User: The target is Peptidase M15 from Fibrobacteraceae.

Target sequence: MLLFFCAICCAEWGPAEVHNLLIKRVQLKTGVYTGKLDAAMDSAGLVVVSEYHKVMGDSYRPTITSANDYGKHARRSKHYENKALDFRISDVPRNKRSQLVASIRQALGKRFNVFWEEKNTANEHLHIELKE

Starting minibinder sequence: WKKRIIIAKITVKQINLQTAQAELVSLKQELERLEKKGGKKNKKKIKRTKKRIISTKATIYNLIIAIINLRKELKAV

Structure prediction before any mutation:
Amino acid sequence: MLLFFCAICCAEWGPAEVHNLLIKRVQLKTGVYTGKLDAAMDSAGLVVVSEYHKVMGDSYRPTITSANDYGKHARRSKHYENKALDFRISDVPRNKRSQLVASIRQALGKRFNVFWEEKNTANEHLHIELKE
Amino acid sequence: WKKRIIIAKITVKQINLQTAQAELVSLKQELERLEKKGGKKNKKKIKRTKKRIISTKATIYNLIIAIINLRKELKAV
Repeated sequence: MLLFFCAICCAEWGPAEVHNLLIKRVQLKTGVYTGKLDAAMDSAGLVVVSEYHKVMGDSYRPTITSANDYGKHARRSKHYENKALDFRISDVPRNKRSQLVASIRQALGKRFNVFWEEKNTANEHLHIELKE
Repeated sequence: WKKRIIIAKITVKQINLQTAQAELVSLKQELERLEKKGGKKNKKKIKRTKKRIISTKATIYNLIIAIINLRKELKAV
């Protein structure tokens, strides 16, 4: 495959490789596609990982349970625009989940929506998305 | 890792700063429109808009301070 040569020549080893860093610091649930994720979401994702570390420790790799997953989201979902990520929250102790969600909301600011969806069910997760 | 996390935090703050700066421009344009129209029924809208301008300026100031502090952290790592 000639992709090997192009990847070497085009690689940026500086701060612009934020996506690769995000992927190294999370786990991806089977079927999750992040290849075209908006750059703002890559940076937001790293901030989310940093907030999880405050609760779960520096070695914890949060699981991304959804990004642009074909056919799994409502029509016109931010997920299909590559501007949303879902994170597993069920690994977080129940008494710390609300605090974690609040700290993520504060860290990301008003440009991002942060929802704790399907609360208190088996399918609960943290959803973040870029507004506008 | 630690430098890259700080850079990601700065990027997110910069996104929020750009949004707040655009909001301020929009609010100033709205205030100008309202003051040129005049009339007593616009007085409440003018007061609300001025209040939002003050609040948005405070948000911008706090974001700038946060970015300066994050840049200091980045240099210390």

Expert: All structures and binding changes here are a computational model's predictions, not experimental observations.

User: What does N to K at position 16 of the binder do?

Expert: This mutant is far less likely to bind, by the model, so the starting design stays as the reference. N16, in the binder's first helix, hydrogen-bonds to the backbone of target L108, K110 and R111 and rests against G109, where a helix runs into a loop. With lysine, the model finds no reliable placement for the binder. A short amide can both donate and accept hydrogen bonds, which a long, positive side chain probably cannot replace.

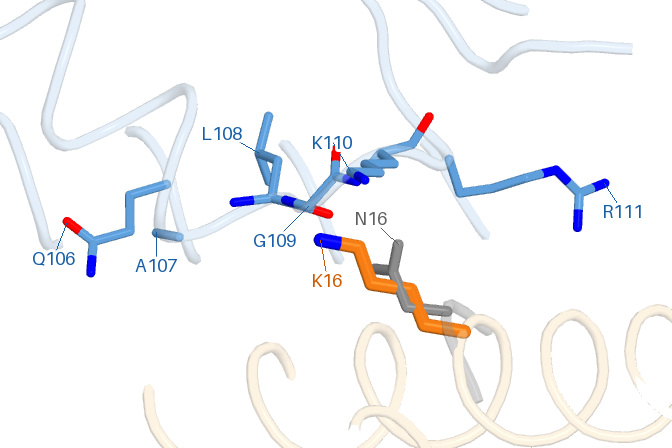
N to K at position 16, overlaid on the reference pose, with the old side chain gray, the new one orange and target residues Q106 to R111 blue. In every panel, a dashed line is a polar contact in that particular model; the discussion ignores those that don't recur across predictions.

User: And I to M at position 5?

Expert: Predicted affinity is lower, and I5 stays. This first-helix isoleucine lies against target L46 and S50, while the methionine mutant has no dependable pose. The compact, branched side chain may fit here better than a longer, flexible one.

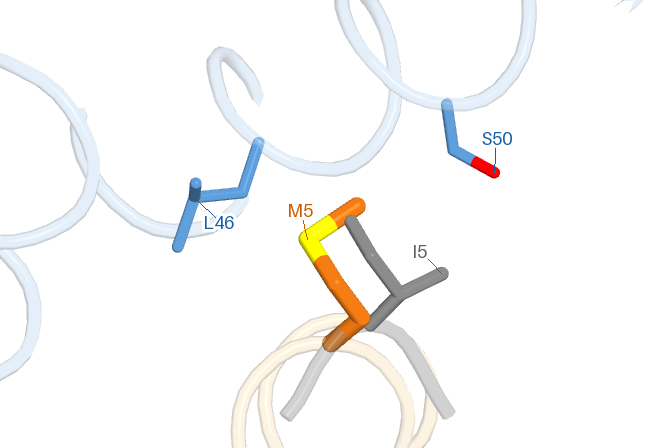
I to M at position 5, beside target L46 and S50.

User: What about K to A at position 9?

Expert: It is predicted to weaken binding greatly, so it is dropped. K9, in the first helix, only grazes target V47 and S50, yet with alanine the model cannot place the binder with confidence. Such light contacts do not explain so large a loss.

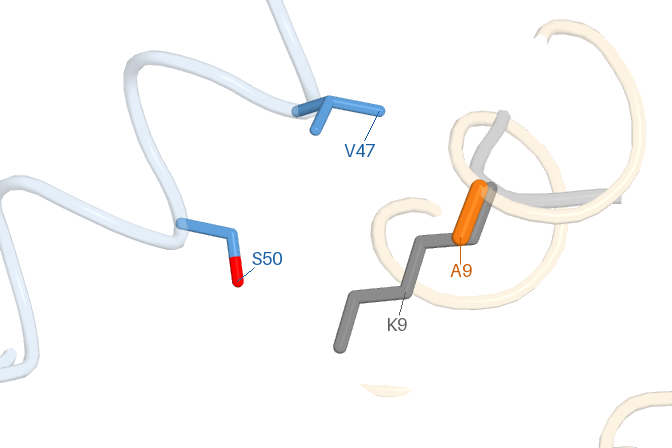
K to A at position 9, overlaid on the reference pose, with target V47 and S50.

User: How does W to D at position 1 fare?

Expert: Predicted binding is about unchanged, and the reference keeps W1. From the loop at the binder's tip, tryptophan covers target L21, R25, L46, V49 and H53, whereas aspartate just brushes L21 and R25. The large ring apparently contributes less than its footprint suggests.

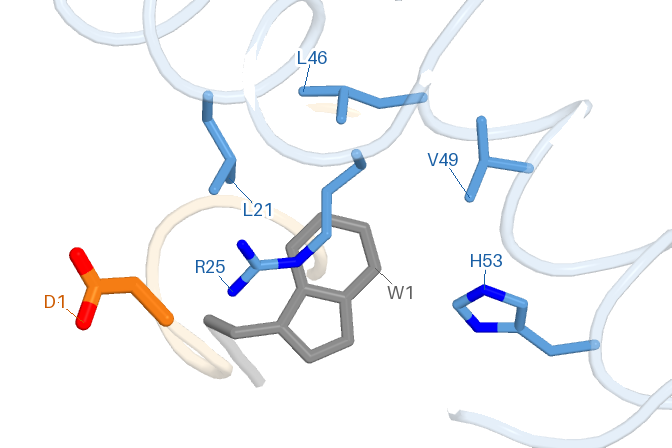
W to D at position 1, with target L21, R25, L46, V49 and H53.

User: What happens with R to I at position 4?

Expert: Predicted affinity is higher, and this mutant becomes the reference. R4, early in the first helix, touches target L21. Isoleucine keeps that contact and adds target W13, although binder W1 loses its own contact with L21. A nonpolar side chain plausibly suits these greasy neighbours better than a charged one.

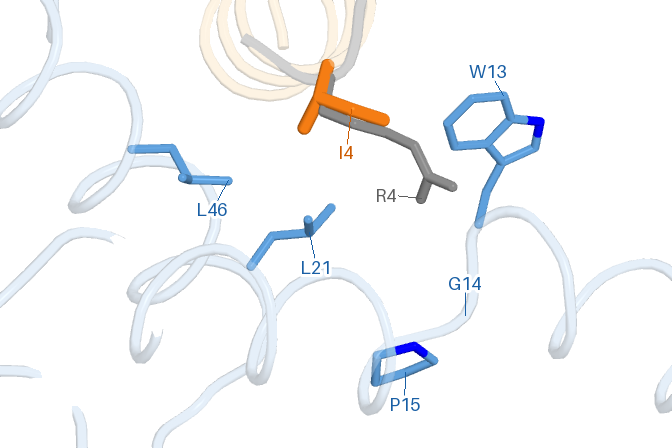
R to I at position 4, with target W13, G14, P15, L21 and L46.

User: And N to D at position 16?

Expert: Predicted binding is sharply reduced, so N16 remains. Asparagine bonds to the backbone of target L108, K110 and R111, but aspartate yields no trustworthy pose. The two are nearly the same size, which points to chemistry: aspartate adds a negative charge and cannot donate a hydrogen bond to a backbone carbonyl.

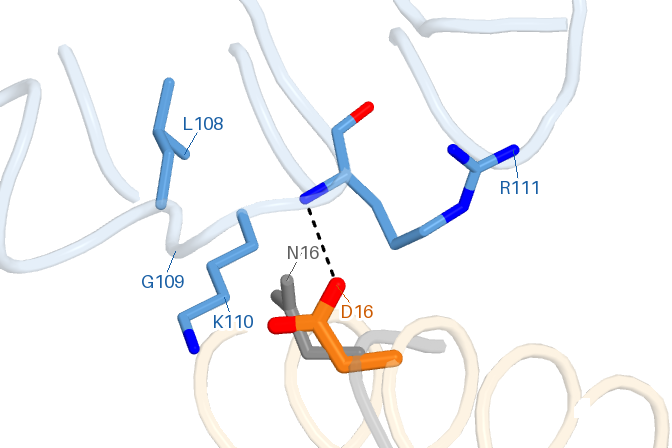
N to D at position 16, beside target L108, G109, K110 and R111.

User: What does E to R at position 23 do?

Expert: Predicted affinity is much the same, and the reference stands. Neither side chain makes a lasting target contact from this spot farther along the first helix, which is probably why reversing the charge matters so little.

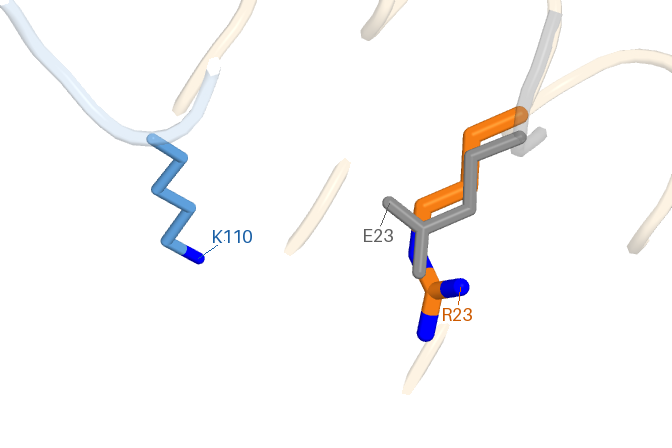
E to R at position 23, with target K110.

User: How about T to M at position 19?

Expert: The mutant is about as likely to bind, by the model, and is not carried forward. T19, in the first helix, leans on target R111 and hydrogen-bonds to it. Methionine keeps the contact without the bond, suggesting that this hydrogen bond is dispensable.

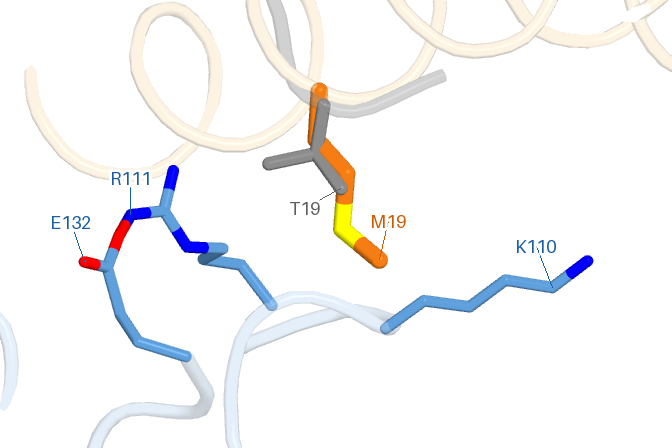
T to M at position 19, with target K110, R111 and E132.

User: And K to N at position 9?

Expert: Predicted binding holds steady, and K9 stays. Lysine skims target V47 and S50, while asparagine skims only V47, and binder I7 gains a contact with target C9. The positive charge therefore seems unnecessary. A polar side chain may be what matters, but the contacts do not show why asparagine is tolerated and alanine is not.

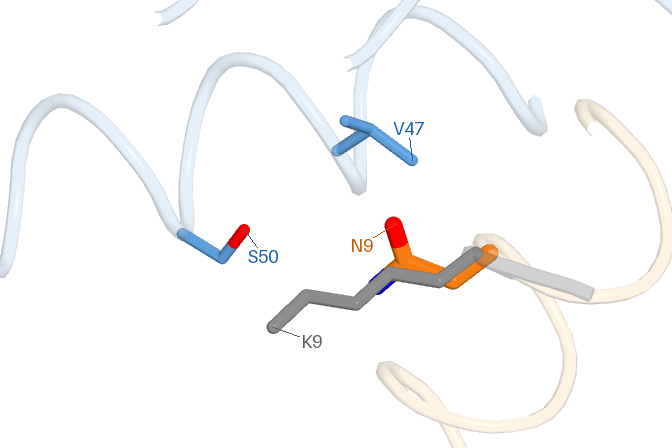
K to N at position 9, near target V47 and S50.

User: What comes of T to D at position 59?

Expert: This mutation is predicted to strengthen binding, and D59 joins I4 in the reference. T59, in the binder's second helix, has no persistent contact with the target. Aspartate forms a salt bridge with target K110, likely giving the binder another hold on the loop that its N16 already grips.

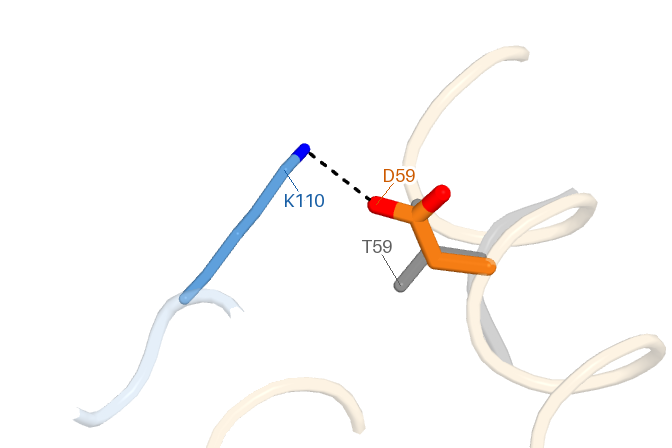
T to D at position 59, with target K110.

User: What does W to D at position 1 do in this reference?

Expert: The mutant is more likely to bind, by the model, and becomes the reference. Here W1 lies against target L21 and R25. Aspartate still touches L21 and forms a salt bridge with R25, a plausible source of the gain. Binder I4 and V12 also pick up contact with target V18 and V47, respectively, while binder I5 leaves L46 and S50. The same mutation is neutral without I4 and D59, so context matters, though neither residue's part is isolated.

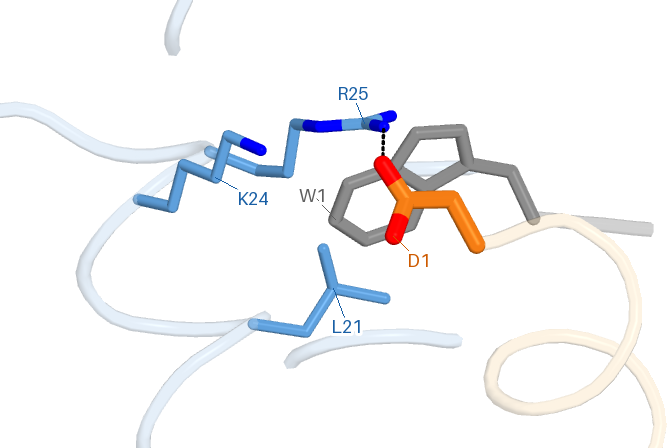
W to D at position 1, with target L21, K24 and R25.

User: What about I to K at position 7?

Expert: There is no real change in predicted affinity, so I7 is kept. Both side chains make only glancing contact with target W13. This first-helix position seems to lie at the rim, where a charge can stay in water.

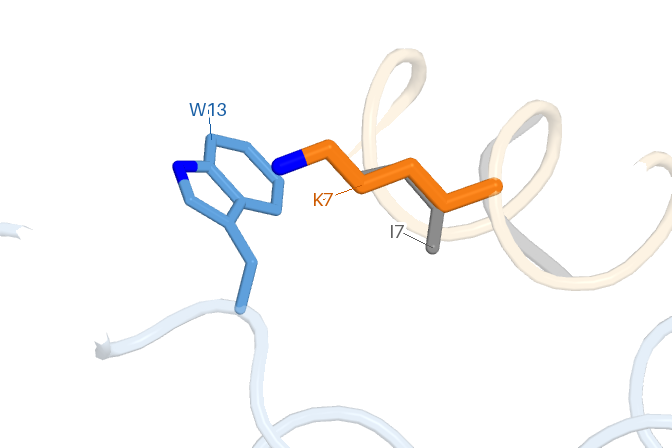
I to K at position 7, beside target W13.

User: And I to R at position 5?

Expert: Predicted affinity is far lower, and the mutation is discarded. In the reference, I5 rests on target L21. Arginine reaches target H53, hydrogen-bonds to it and forms a salt bridge with D58, but it also brings its positive charge close to R25. The binder shifts, parting its D1 from target L21 and its I4 from V18. Repulsion and disturbed packing appear to outweigh the new polar contacts.

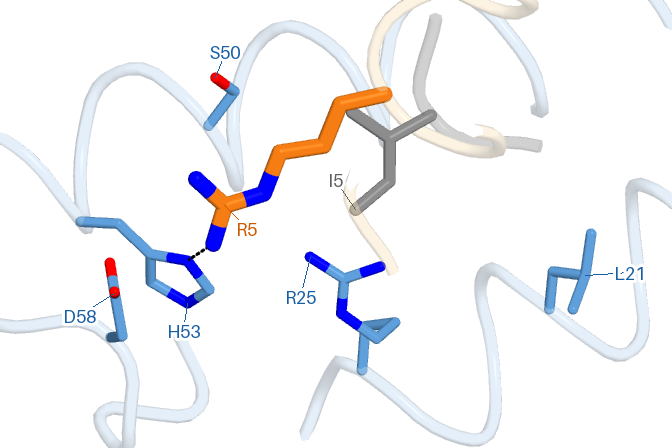
I to R at position 5, with target L21, R25, S50, H53 and D58.

User: How does V to E at position 12 fare?

Expert: By the model, this mutant is much less likely to bind, so V12 stays. From the first helix, valine nestles among target S43, V47 and L108, and with glutamate no convincing complex emerges. Burying a larger, charged group in this mostly nonpolar spot is probably too costly.

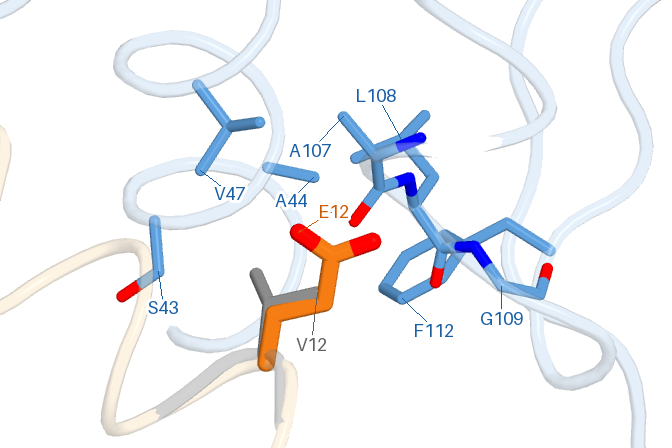
V to E at position 12, overlaid on the reference pose, with target residues including S43, V47, L108 and F112.

User: What happens with I to W at position 10?

Expert: Predicted binding is essentially unchanged, and so the reference keeps I10. Isoleucine has no stable target contact from this first-helix position, whereas tryptophan reaches target F5. An aromatic contact outside the main site seems to add little.

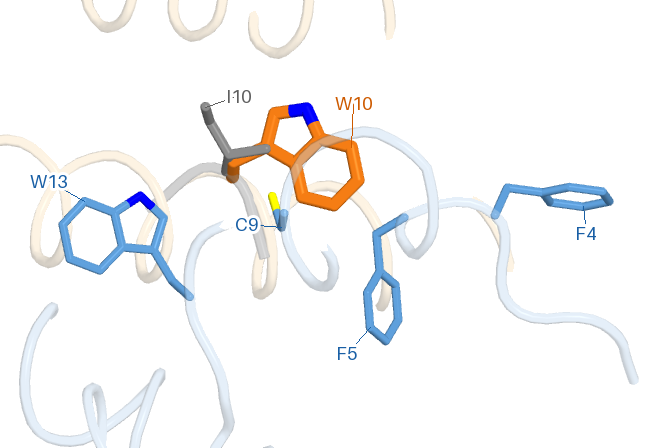
I to W at position 10, with target F4, F5, C9 and W13.

User: And T to G at position 19?

Expert: Predicted binding is improved, and G19 enters the reference. Glycine gives up threonine's hydrogen bond to target R111 and hardly meets that residue at all. However, binder I15 gains contact with target F112, and binder N16 now presses against R111. Removing the side chain may let these neighbours settle closer, as methionine would not, even though glycine usually destabilizes a helix.

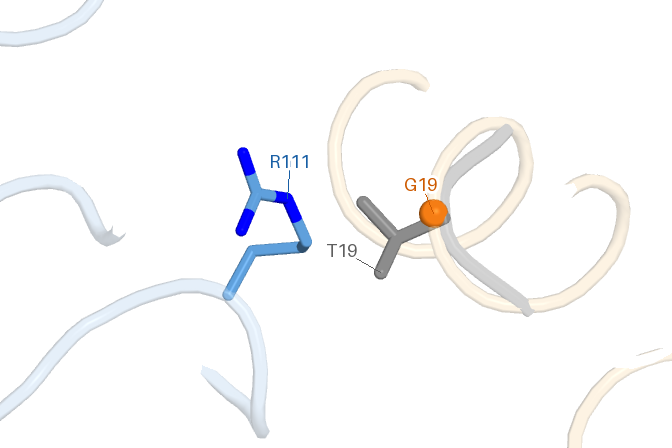
T to G at position 19, beside target R111.

User: What about I to R at position 4?

Expert: This is predicted to weaken binding, so I4 is retained. Isoleucine now sits against target E17, V18 and L21. Arginine keeps E17 and L21 and touches W13, but loses V18. Both directions of this swap suggest that the patch prefers a nonpolar side chain, even with acidic E17 nearby.

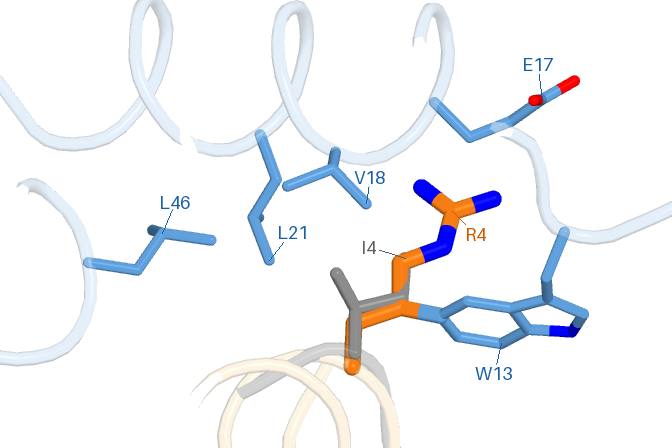
I to R at position 4, with target W13, E17, V18, L21 and L46.

User: What does T to S at position 11 do?

Expert: Predicted affinity stays about level, and T11 remains. This first-helix threonine rests against target S43, which the smaller serine scarcely reaches. The extra methyl group appears to matter little.

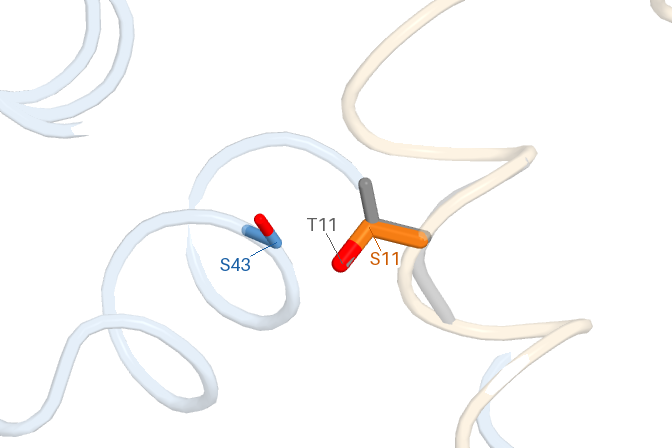
T to S at position 11, beside target S43.

User: And N to Y at position 16?

Expert: Predicted binding is greatly reduced, and the reference keeps N16. Tyrosine lies against target G109 and K110 but makes none of asparagine's hydrogen bonds to the backbone of L108, K110 and R111. Together with the lysine and aspartate mutants, this suggests that the site needs both the size and the bonding pattern of a small, neutral amide.

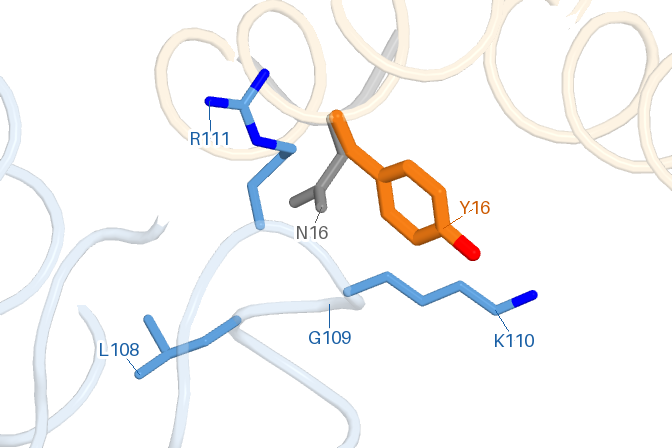
N to Y at position 16, with target L108, G109, K110 and R111.

User: Which design is best overall?

Expert: It is the one combining W to D at position 1, R to I at position 4, T to G at position 19 and T to D at position 59. Its predicted affinity is far higher than the starting design's, and the model is confident in its interface.

Final sequence: DKKIIIIAKITVKQINLQGAQAELVSLKQELERLEKKGGKKNKKKIKRTKKRIISTKADIYNLIIAIINLRKELKAV

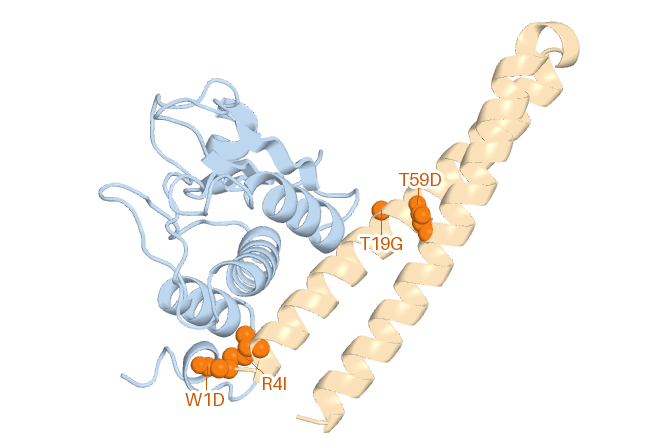
The whole final complex, with the target pale blue, the binder pale orange and the side chains that differ from the start as orange spheres.

User: What does this target want from a binder?

Expert: The predictions favor an interface carried by one face of the binder's first helix. They call for asparagine at position 16, bonding to the backbone of target L108, K110 and R111, and for compact nonpolar side chains at position 12, against target S43, V47 and L108, and position 4, against E17, V18 and L21. Binder A8 and I15 also line this face, though no mutant tests them.

Around that core, they favor aspartates at binder positions 1 and 59, paired with target R25 and K110, and glycine at position 19. Binder positions 7, 10, 11 and 23 tolerate the mutations tried. The predictions argue against replacing N16, putting glutamate at position 12 or arginine at position 4, lengthening I5 to methionine or arginine, and trimming K9 to alanine.